# Mutations in a minibinder against the chemotaxis protein CheE

The surface that the binder covered on CheE, a chemotaxis protein from Brevundimonas, was largely helical, with aromatic and small nonpolar side chains lying among acidic ones. The binder, a 67-residue minibinder, met it mainly through its first helix. All structures and outcomes described here were computed from a structural model and, though plausible, remain untested by experiment.

Target sequence: MTEPVAAPKPSTVRRVHTSLQRQMARPGGRLIIEAESRANQALDEQRDHVFTLLTANVDAIEALCATRPQDAPAQVYAFASAMVDMAGYLDVPTFFEAAFSLCEIADRMKSAGSWSWPSIEVHVRALRLTLAAQGQTSADSERLLEGLRALTAHVPPVG

Starting binder sequence: MTFREKMRFMYNAGKLRRKNKGMTLKEAYRQLVEEGLSEKDIAELREFLLHEVGNPKRAKELEEAAA

Modelled complex:
Amino acid sequence: MTEPVAAPKPSTVRRVHTSLQRQMARPGGRLIIEAESRANQALDEQRDHVFTLLTANVDAIEALCATRPQDAPAQVYAFASAMVDMAGYLDVPTFFEAAFSLCEIADRMKSAGSWSWPSIEVHVRALRLTLAAQGQTSADSERLLEGLRALTAHVPPVG
Amino acid sequence: MTFREKMRFMYNAGKLRRKNKGMTLKEAYRQLVEEGLSEKDIAELREFLLHEVGNPKRAKELEEAAA
């Protein structure tokens, strides 16, 4: 009786890979056309998933404006910075500028010890408007971004 | 690296993955590192991702991409 016991798999956090690479590895060879079709569907589904995650992050920041927990500044920054990564994937540059502005003003206000919830609320509105426009540039979005820059300019820079 | 440059790195990695079907996050980071980040820049980005952003998975992906 000598069957070896299989080693348990590591309990590490599962790595996230695109599904395309896994689909391309399927045996049977039917094949590149089907893999391309599945890859396009997977990318569309991932885009929708990322869009949903962005929306959830904006919702979370808005909820923080209502509840104002003790660690809200850290939470606002965490949600906002996570959105920057996702904004690149969606290629929504006006949303990115709004998310960047939120990260910057949150960091400055925390360092200055002068947290302003109305400033966060303005950014939440900007995030929603730029997300609804799906990153399209317009005269309205440019005026919005100018307003955000003006808000940040009134807070001393970090370091 | 400035705060904007660090945020732009995160944005650009996502954009590369959008433009290159099947590109992993590590592959996107590797490409951006090879485009001209110094060892000092990489260390600053790793610390930023780990401690400021609070995303240890992303920090690990960068560390592996730069190895």
């Amino acid at each position: 009786m000598t069957e070896p016991v299989a080693a348990p798999k590591p309990s590490t956090v599962r790595r996230v890979h695109t599904s395309l690479q896994r689909q391309m590895a399927r045996p049977g060879g039917r094949l590149i056309i089907e893999a391309e079709s599945r890859a396009n569907q997977a990318l569309d589904e991932q885009r929708d998933h990322v869009f949903t995650l962005l929306t959830a992050n904006v919702d979370a920041i808005e909820a923080l404006c209502a509840t104002r927990p003790q660690d809200a500044p850290a939470q606002v920054y965490a949600f906002a910075s996570a959105m920057v990564d996702m904004a690149g994937y969606l290629d929504v540059p006006t949303f990115f500028e709004a998310a960047f502005s939120l990260c910057e003003i949150a960091d400055r206000m925390k360092s200055a010890g002068s947290w302003s919830w109305p400033s966060i609320e303005v950014h939440v509105r900007a995030l929603r408007l730029t997300l609804a426009a799906q990153g399209q540039t317009s005269a309205d979005s440019e005026r919005l971004l100018e307003g955000l820059r003006a808000l940040t300019a009134h807070v001393p820079p970090v370091g | 690296m400035t705060f904007r440059e660090k945020m732009r790195f995160m944005y650009n990695a996502g954009k590369l993955r959008r433009k290159n079907k099947g590109m992993t996050l590590k592959e996107a980071y590797r490409q951006l590192v090879e485009e001209g980040l110094s060892e000092k820049d990489i260390a600053e980005l790793r610390e930023f991702l780990l401690h400021e952003v609070g995303n240890p998975k992303r920090a690990k992906e960068l560390e592996e991409a730069a190895a």

Each variant was built on the best design available at that point, termed the baseline, and compared with it.

## Tyr11→Arg

With the Tyr11→Arg mutation, binding was expected to decrease relative to the starting design. Tyr11, in the binder's first helix, had rested against target Ala87, Gly88 and Phe96 and formed a hydrogen bond to Asp91. The variant could not be placed reliably on the target, but a flexible, charged chain was presumably a poor substitute for a ring on this mostly nonpolar patch. Tyrosine was retained.

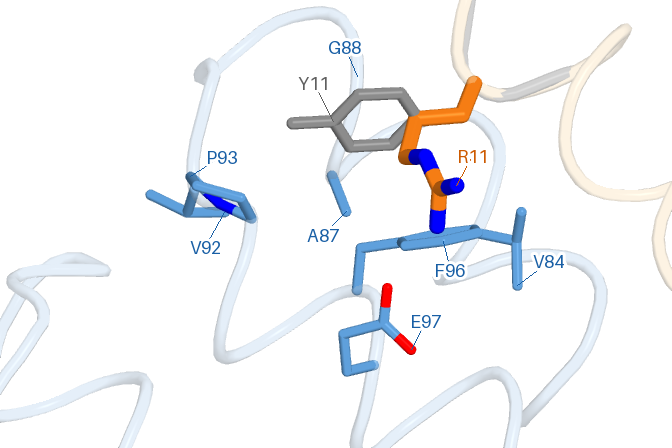
Tyr11→Arg laid onto the baseline pose, with the old side chain in gray, the new one in orange, and target residues including Ala87, Gly88 and Phe96 in blue. Only one of the repeated predictions is pictured each time, with dashes for its possible hydrogen bonds; the discussion ignores those that don't recur across predictions.

## Arg58→Glu

Versus the baseline, the Arg58→Glu variant was probably the weaker binder, and it was set aside. Arg58, in the fourth helix, had formed a salt bridge with target Asp85. No dependable pose emerged, although glutamate would be expected to turn that attraction into repulsion between two carboxylates.

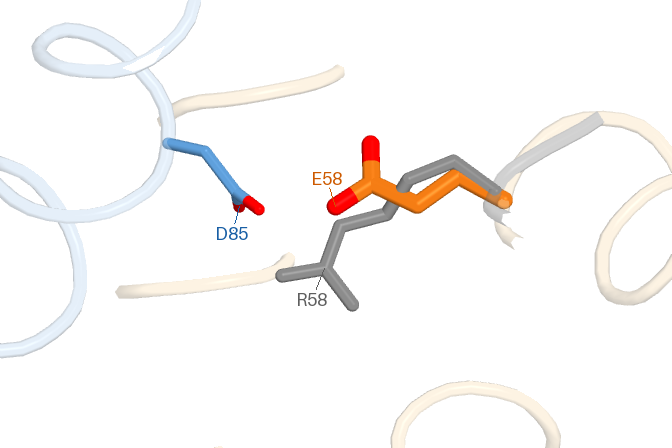
Arg58→Glu laid onto the baseline pose beside target Asp85.

## Lys57→Glu

Swapping in Lys57→Glu gave a stronger predicted binder, which became the baseline. Neither lysine nor glutamate at this fourth-helix position held a lasting contact with the target. The binder shifted on the surface, but no direct interaction explained the gain.

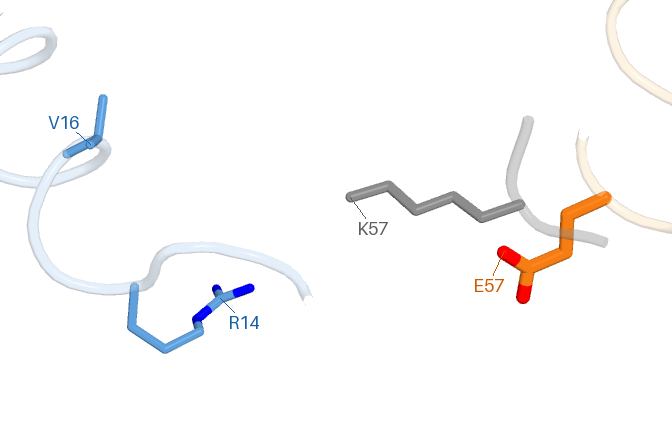
Lys57→Glu shown with target Arg14 and Val16.

## Arg18→Asn, Asn55→His and Arg58→Lys

Once Arg18→Asn, Asn55→His and Arg58→Lys were introduced together, binding was expected to increase. In the first helix, Arg18 had lain against target Tyr89, Leu90 and Asp91 and formed a salt bridge with Asp91, but it also sat near the like charge of target Arg47. The neutral Asn18 gave up both charge interactions, stayed against Tyr89 and hydrogen-bonded to its backbone.

His55, in a binder loop, grazed target Asp85 where asparagine had made no consistent contact, and Lys58 preserved the salt bridge to that aspartate. Elsewhere, binder Tyr11 gained contact with target Val92, and binder Lys21 with target Leu43. Relief of repulsion may have helped, although this comparison could not apportion credit. All three mutations were carried forward.

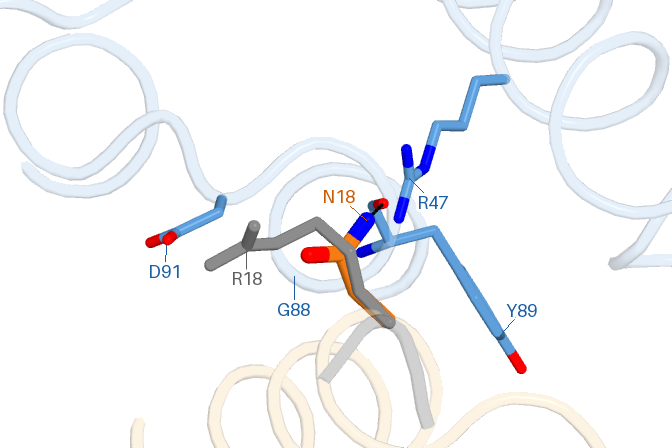
Arg18→Asn, with the old binder laid onto the new pose, among target Arg47, Gly88, Tyr89 and Asp91.

## Arg4→His, Tyr11→Ile and Thr24→Trp

Against the baseline, the variant combining Arg4→His, Tyr11→Ile and Thr24→Trp was predicted to be much the weaker binder and was dropped. Arg4, in the first helix, had paired with target Glu97 and leaned on Phe100. Tyr11 had covered target Ala87, Gly88, Val92 and Phe96, with hydrogen bonds to Asp91 and the Val92 backbone, while the loop residue Thr24 had no regular partner. Histidine is short and mostly neutral, and isoleucine lacks both ring and hydroxyl, so either could have been costly. The pose was uncertain, however, and no single mutation could be blamed.

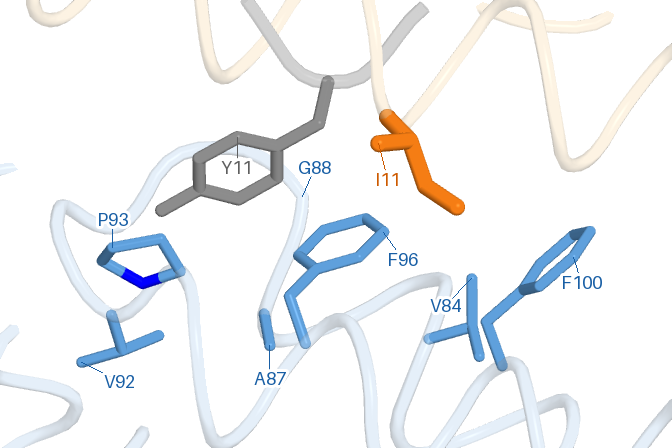
Tyr11→Ile among target residues including Ala87, Gly88, Val92 and Phe96.

## His55→Asn

Reverting the loop position with His55→Asn left a far weaker binder in the model. The light touch of histidine on target Asp85 disappeared, the binder moved, and its Met10 lost contact with target Val84. The penalty seemed too large for so marginal a contact, suggesting that histidine helped to set how the binder was seated. His55 was kept.

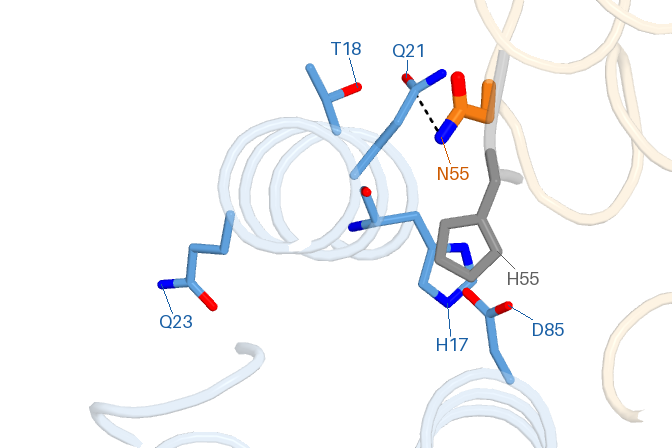
His55→Asn shown with target His17, Thr18, Gln21, Gln23 and Asp85.

## Arg17→Trp

With Arg17→Trp, binding was expected to fall far below that of the baseline. Arg17, in the first helix, had both lain against target Tyr89 and hydrogen-bonded to it. The variant had no well-defined placement, and the rigid indole may have been unable to reproduce the fit of a long, flexible side chain. Arginine remained.

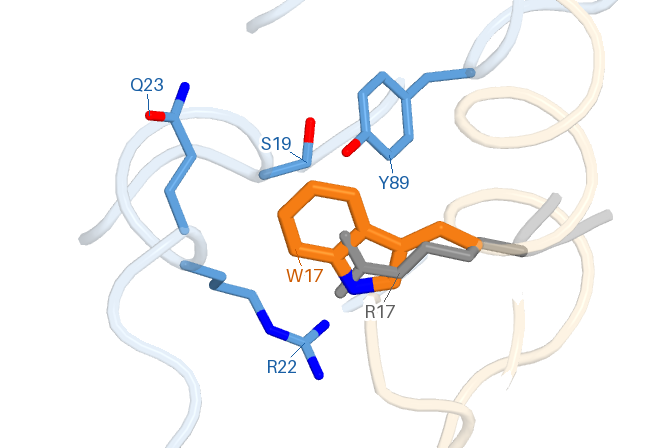
Arg17→Trp laid onto the baseline pose with target Ser19, Arg22, Gln23 and Tyr89.

## Thr24→Ile

Compared with the baseline, Thr24→Ile was predicted to bind much more weakly and was not kept. Thr24 had made no persistent contact with the target, and the variant's pose was unresolved, so contacts offered no explanation. The threonine hydroxyl might have supported the binder's own loop.

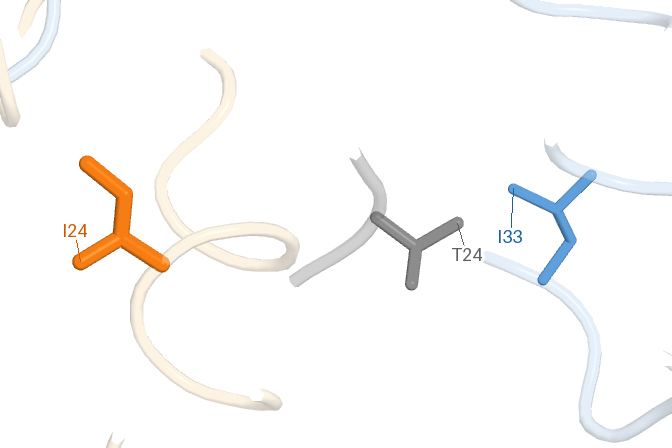
Thr24→Ile laid onto the baseline pose with target Ile33.

## Arg17→His

Introducing Arg17→His produced a far weaker predicted binder, and the baseline stood. Histidine still touched target Tyr89 and hydrogen-bonded to it, but the binder shifted and its Tyr11 lost contact with target Val92. Taken with the tryptophan variant, this suggested that the reach or charge of arginine mattered beyond simply engaging Tyr89.

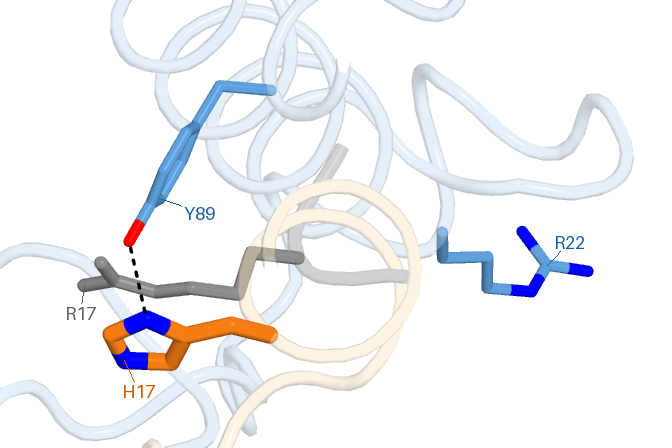
Arg17→His beside target Arg22 and Tyr89.

## Glu27→Ile

Once Glu27→Ile was made, binding was expected to decrease sharply, so glutamate was retained. Glu27, in the second helix, had no stable partner on the target, and the variant could not be positioned with confidence. The contacts left this loss unexplained.

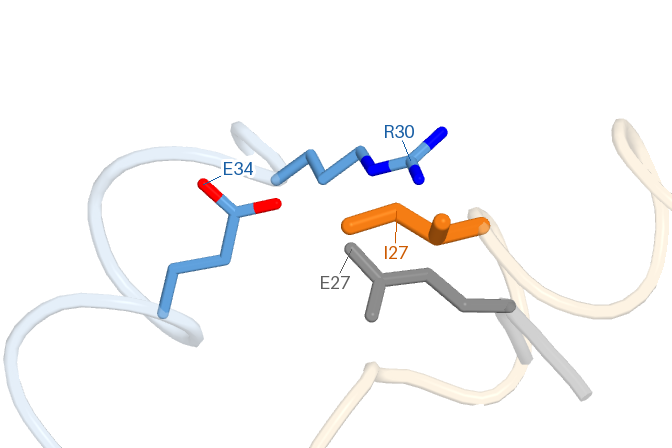
Glu27→Ile laid onto the baseline pose with target Arg30 and Glu34.

## Met7→Leu

Versus the baseline, Met7→Leu was modelled as by far the weaker binder and was rejected. Met7, in the first helix, had nestled against target Val84, Phe100 and Cys103, whereas leucine failed to reach Cys103. As the pose changed, binder Met10 parted from target Val84, and binder Lys21 approached the like charge of target Arg47. Hydrophobicity alone therefore seemed insufficient, and the patch probably suited the longer, unbranched methionine.

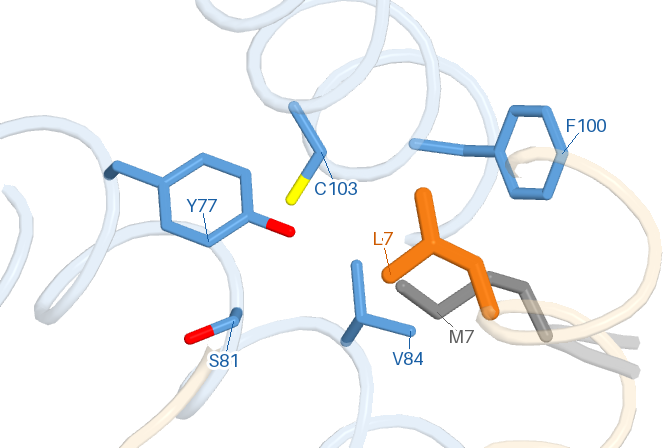
Met7→Leu among target Tyr77, Ser81, Val84, Phe100 and Cys103.

## Arg4→Met

Swapping in Arg4→Met left a much weaker predicted binder, and arginine stayed. Methionine might have imitated the contact of Arg4 with target Phe100, but it could not form the salt bridge to Glu97. Loss of that charge pair was a plausible cause, although no trustworthy pose was available to support it.

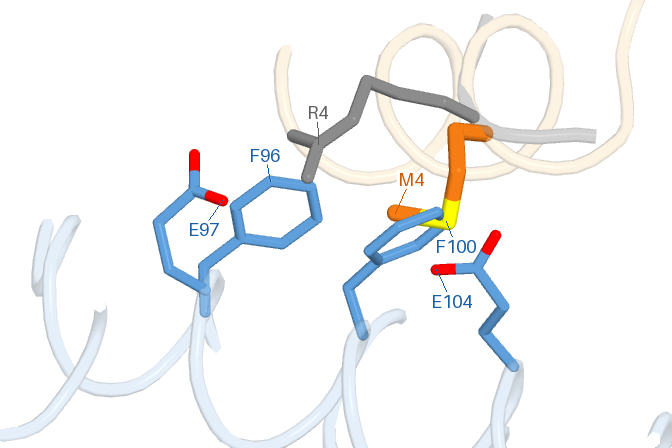
Arg4→Met laid onto the baseline pose with target Phe96, Glu97, Phe100 and Glu104.

## Tyr11→Arg on the later baseline

When Tyr11→Arg was made on the later baseline, binding was expected to drop steeply. By then the tyrosine had added contact with target Val92, and a hydrogen bond to its backbone, to the interactions seen at the start. Arginine again gave no reliable pose, consistent with a site that favored a flat ring bearing a hydroxyl. Tyr11 was kept.

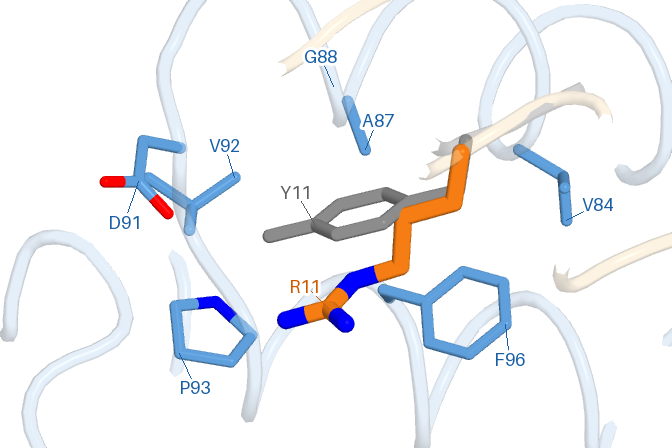
Tyr11→Arg laid onto the baseline pose among target residues including Ala87, Asp91, Val92 and Phe96.

## Arg8→Gln

Relative to the baseline, Arg8→Gln was predicted to be much the stronger binder, and it was carried forward. Arg8, in the first helix, had rested on target Phe96 and formed a salt bridge with Glu97, whereas glutamine kept only the Phe96 contact. Binder Val53 gained contact with target Ser81, while binder Tyr11 lost its hydrogen bond to target Asp91. These changes did not readily explain so large a gain. Because binder Arg4 already paired with Glu97, a second arginine one turn away may have crowded positive charge for little return.

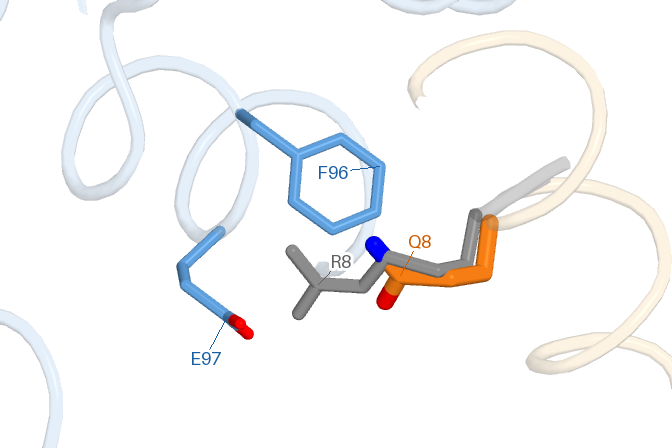
Arg8→Gln beside target Phe96 and Glu97.

## Lys58→Arg

Restoring arginine through Lys58→Arg gave a weaker computed binder, so lysine was retained. Both residues formed the salt bridge to target Asp85, but lysine also lay closely against that residue, and with arginine the binder shifted. Together with the glutamate variant, this suggested that the position favored a positive charge, with the slimmer lysine fitting better.

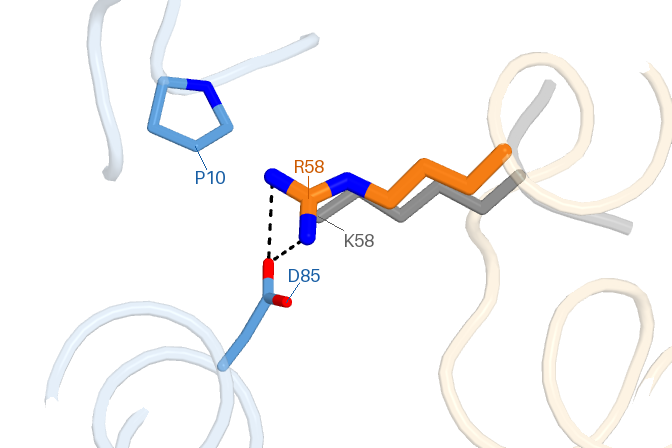
Lys58→Arg shown with target Pro10 and Asp85.

## Phe3→Arg

With Phe3→Arg, binding was expected to increase relative to the baseline, and the mutation was adopted. Phe3, near the start of the first helix, had lain against target Tyr77, Phe100, Cys103 and Glu104. Arginine kept contact with Phe100, hydrogen-bonded to Tyr77, and formed salt bridges with Glu104 and Asp107, also resting against the latter. Binder Glu52 no longer sat near the like charge of target Asp107, and binder Tyr11 regained its hydrogen bond to target Asp91. Arginine probably suited this acidic edge because it offered a nonpolar stem and a complementary charge together.

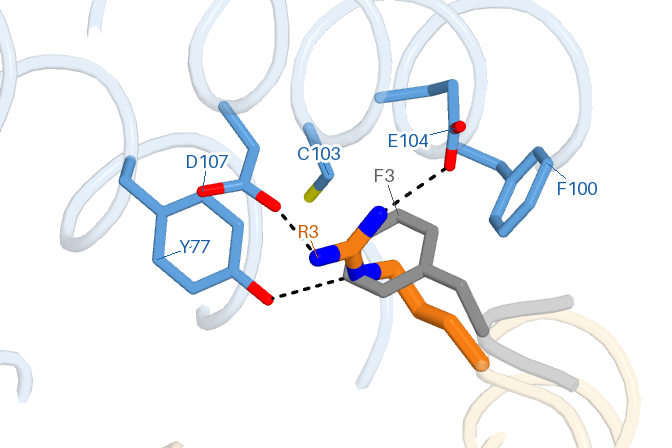
Phe3→Arg among target Tyr77, Phe100, Cys103, Glu104 and Asp107.

## The resulting design and the preferences of CheE

The best design overall carried Phe3→Arg, Arg8→Gln, Arg18→Asn, Asn55→His, Lys57→Glu and Arg58→Lys. It was predicted to bind far better than the starting design, and its interface was modelled with confidence.

Final binder sequence: MTRREKMQFMYNAGKLRNKNKGMTLKEAYRQLVEEGLSEKDIAELREFLLHEVGHPEKAKELEEAAA

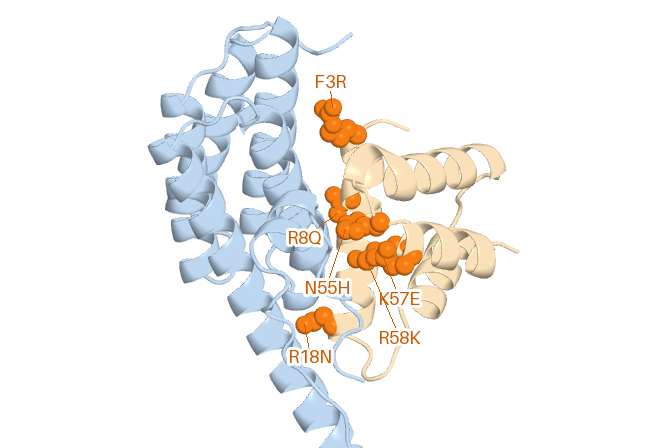
The whole final complex, with the target in pale blue, the binder in pale orange, and side chains that differ from the start as orange spheres.

The predictions favored a first helix with closely fitted side chains at its center: an unbranched Met7 against target Val84, Phe100 and Cys103, and an aromatic, hydrogen-bonding Tyr11 against Ala87, Gly88, Val92 and Phe96. Around these, the preferred design placed positive charges opposite particular target acids, pairing Arg3 with Glu104 and Asp107, Arg4 with Glu97, Lys58 with Asp85, and the unvaried Lys15 with Asp91. Arginine was also favored at binder position 17, beside target Tyr89. A neutral amide was preferred at position 8 and, less certainly, at position 18, where Asn18 ultimately hydrogen-bonded to target Arg47 but was never tested alone.

The predictions argued against an acid facing target Asp85, leucine at binder position 7, and replacement of Arg4, Tyr11 or Arg17 by the residues tried. They also favored keeping binder His55, which finally rested against target Lys9, along with Thr24, Glu27 and Glu57, so a position with little or no direct contact could not be assumed free to change.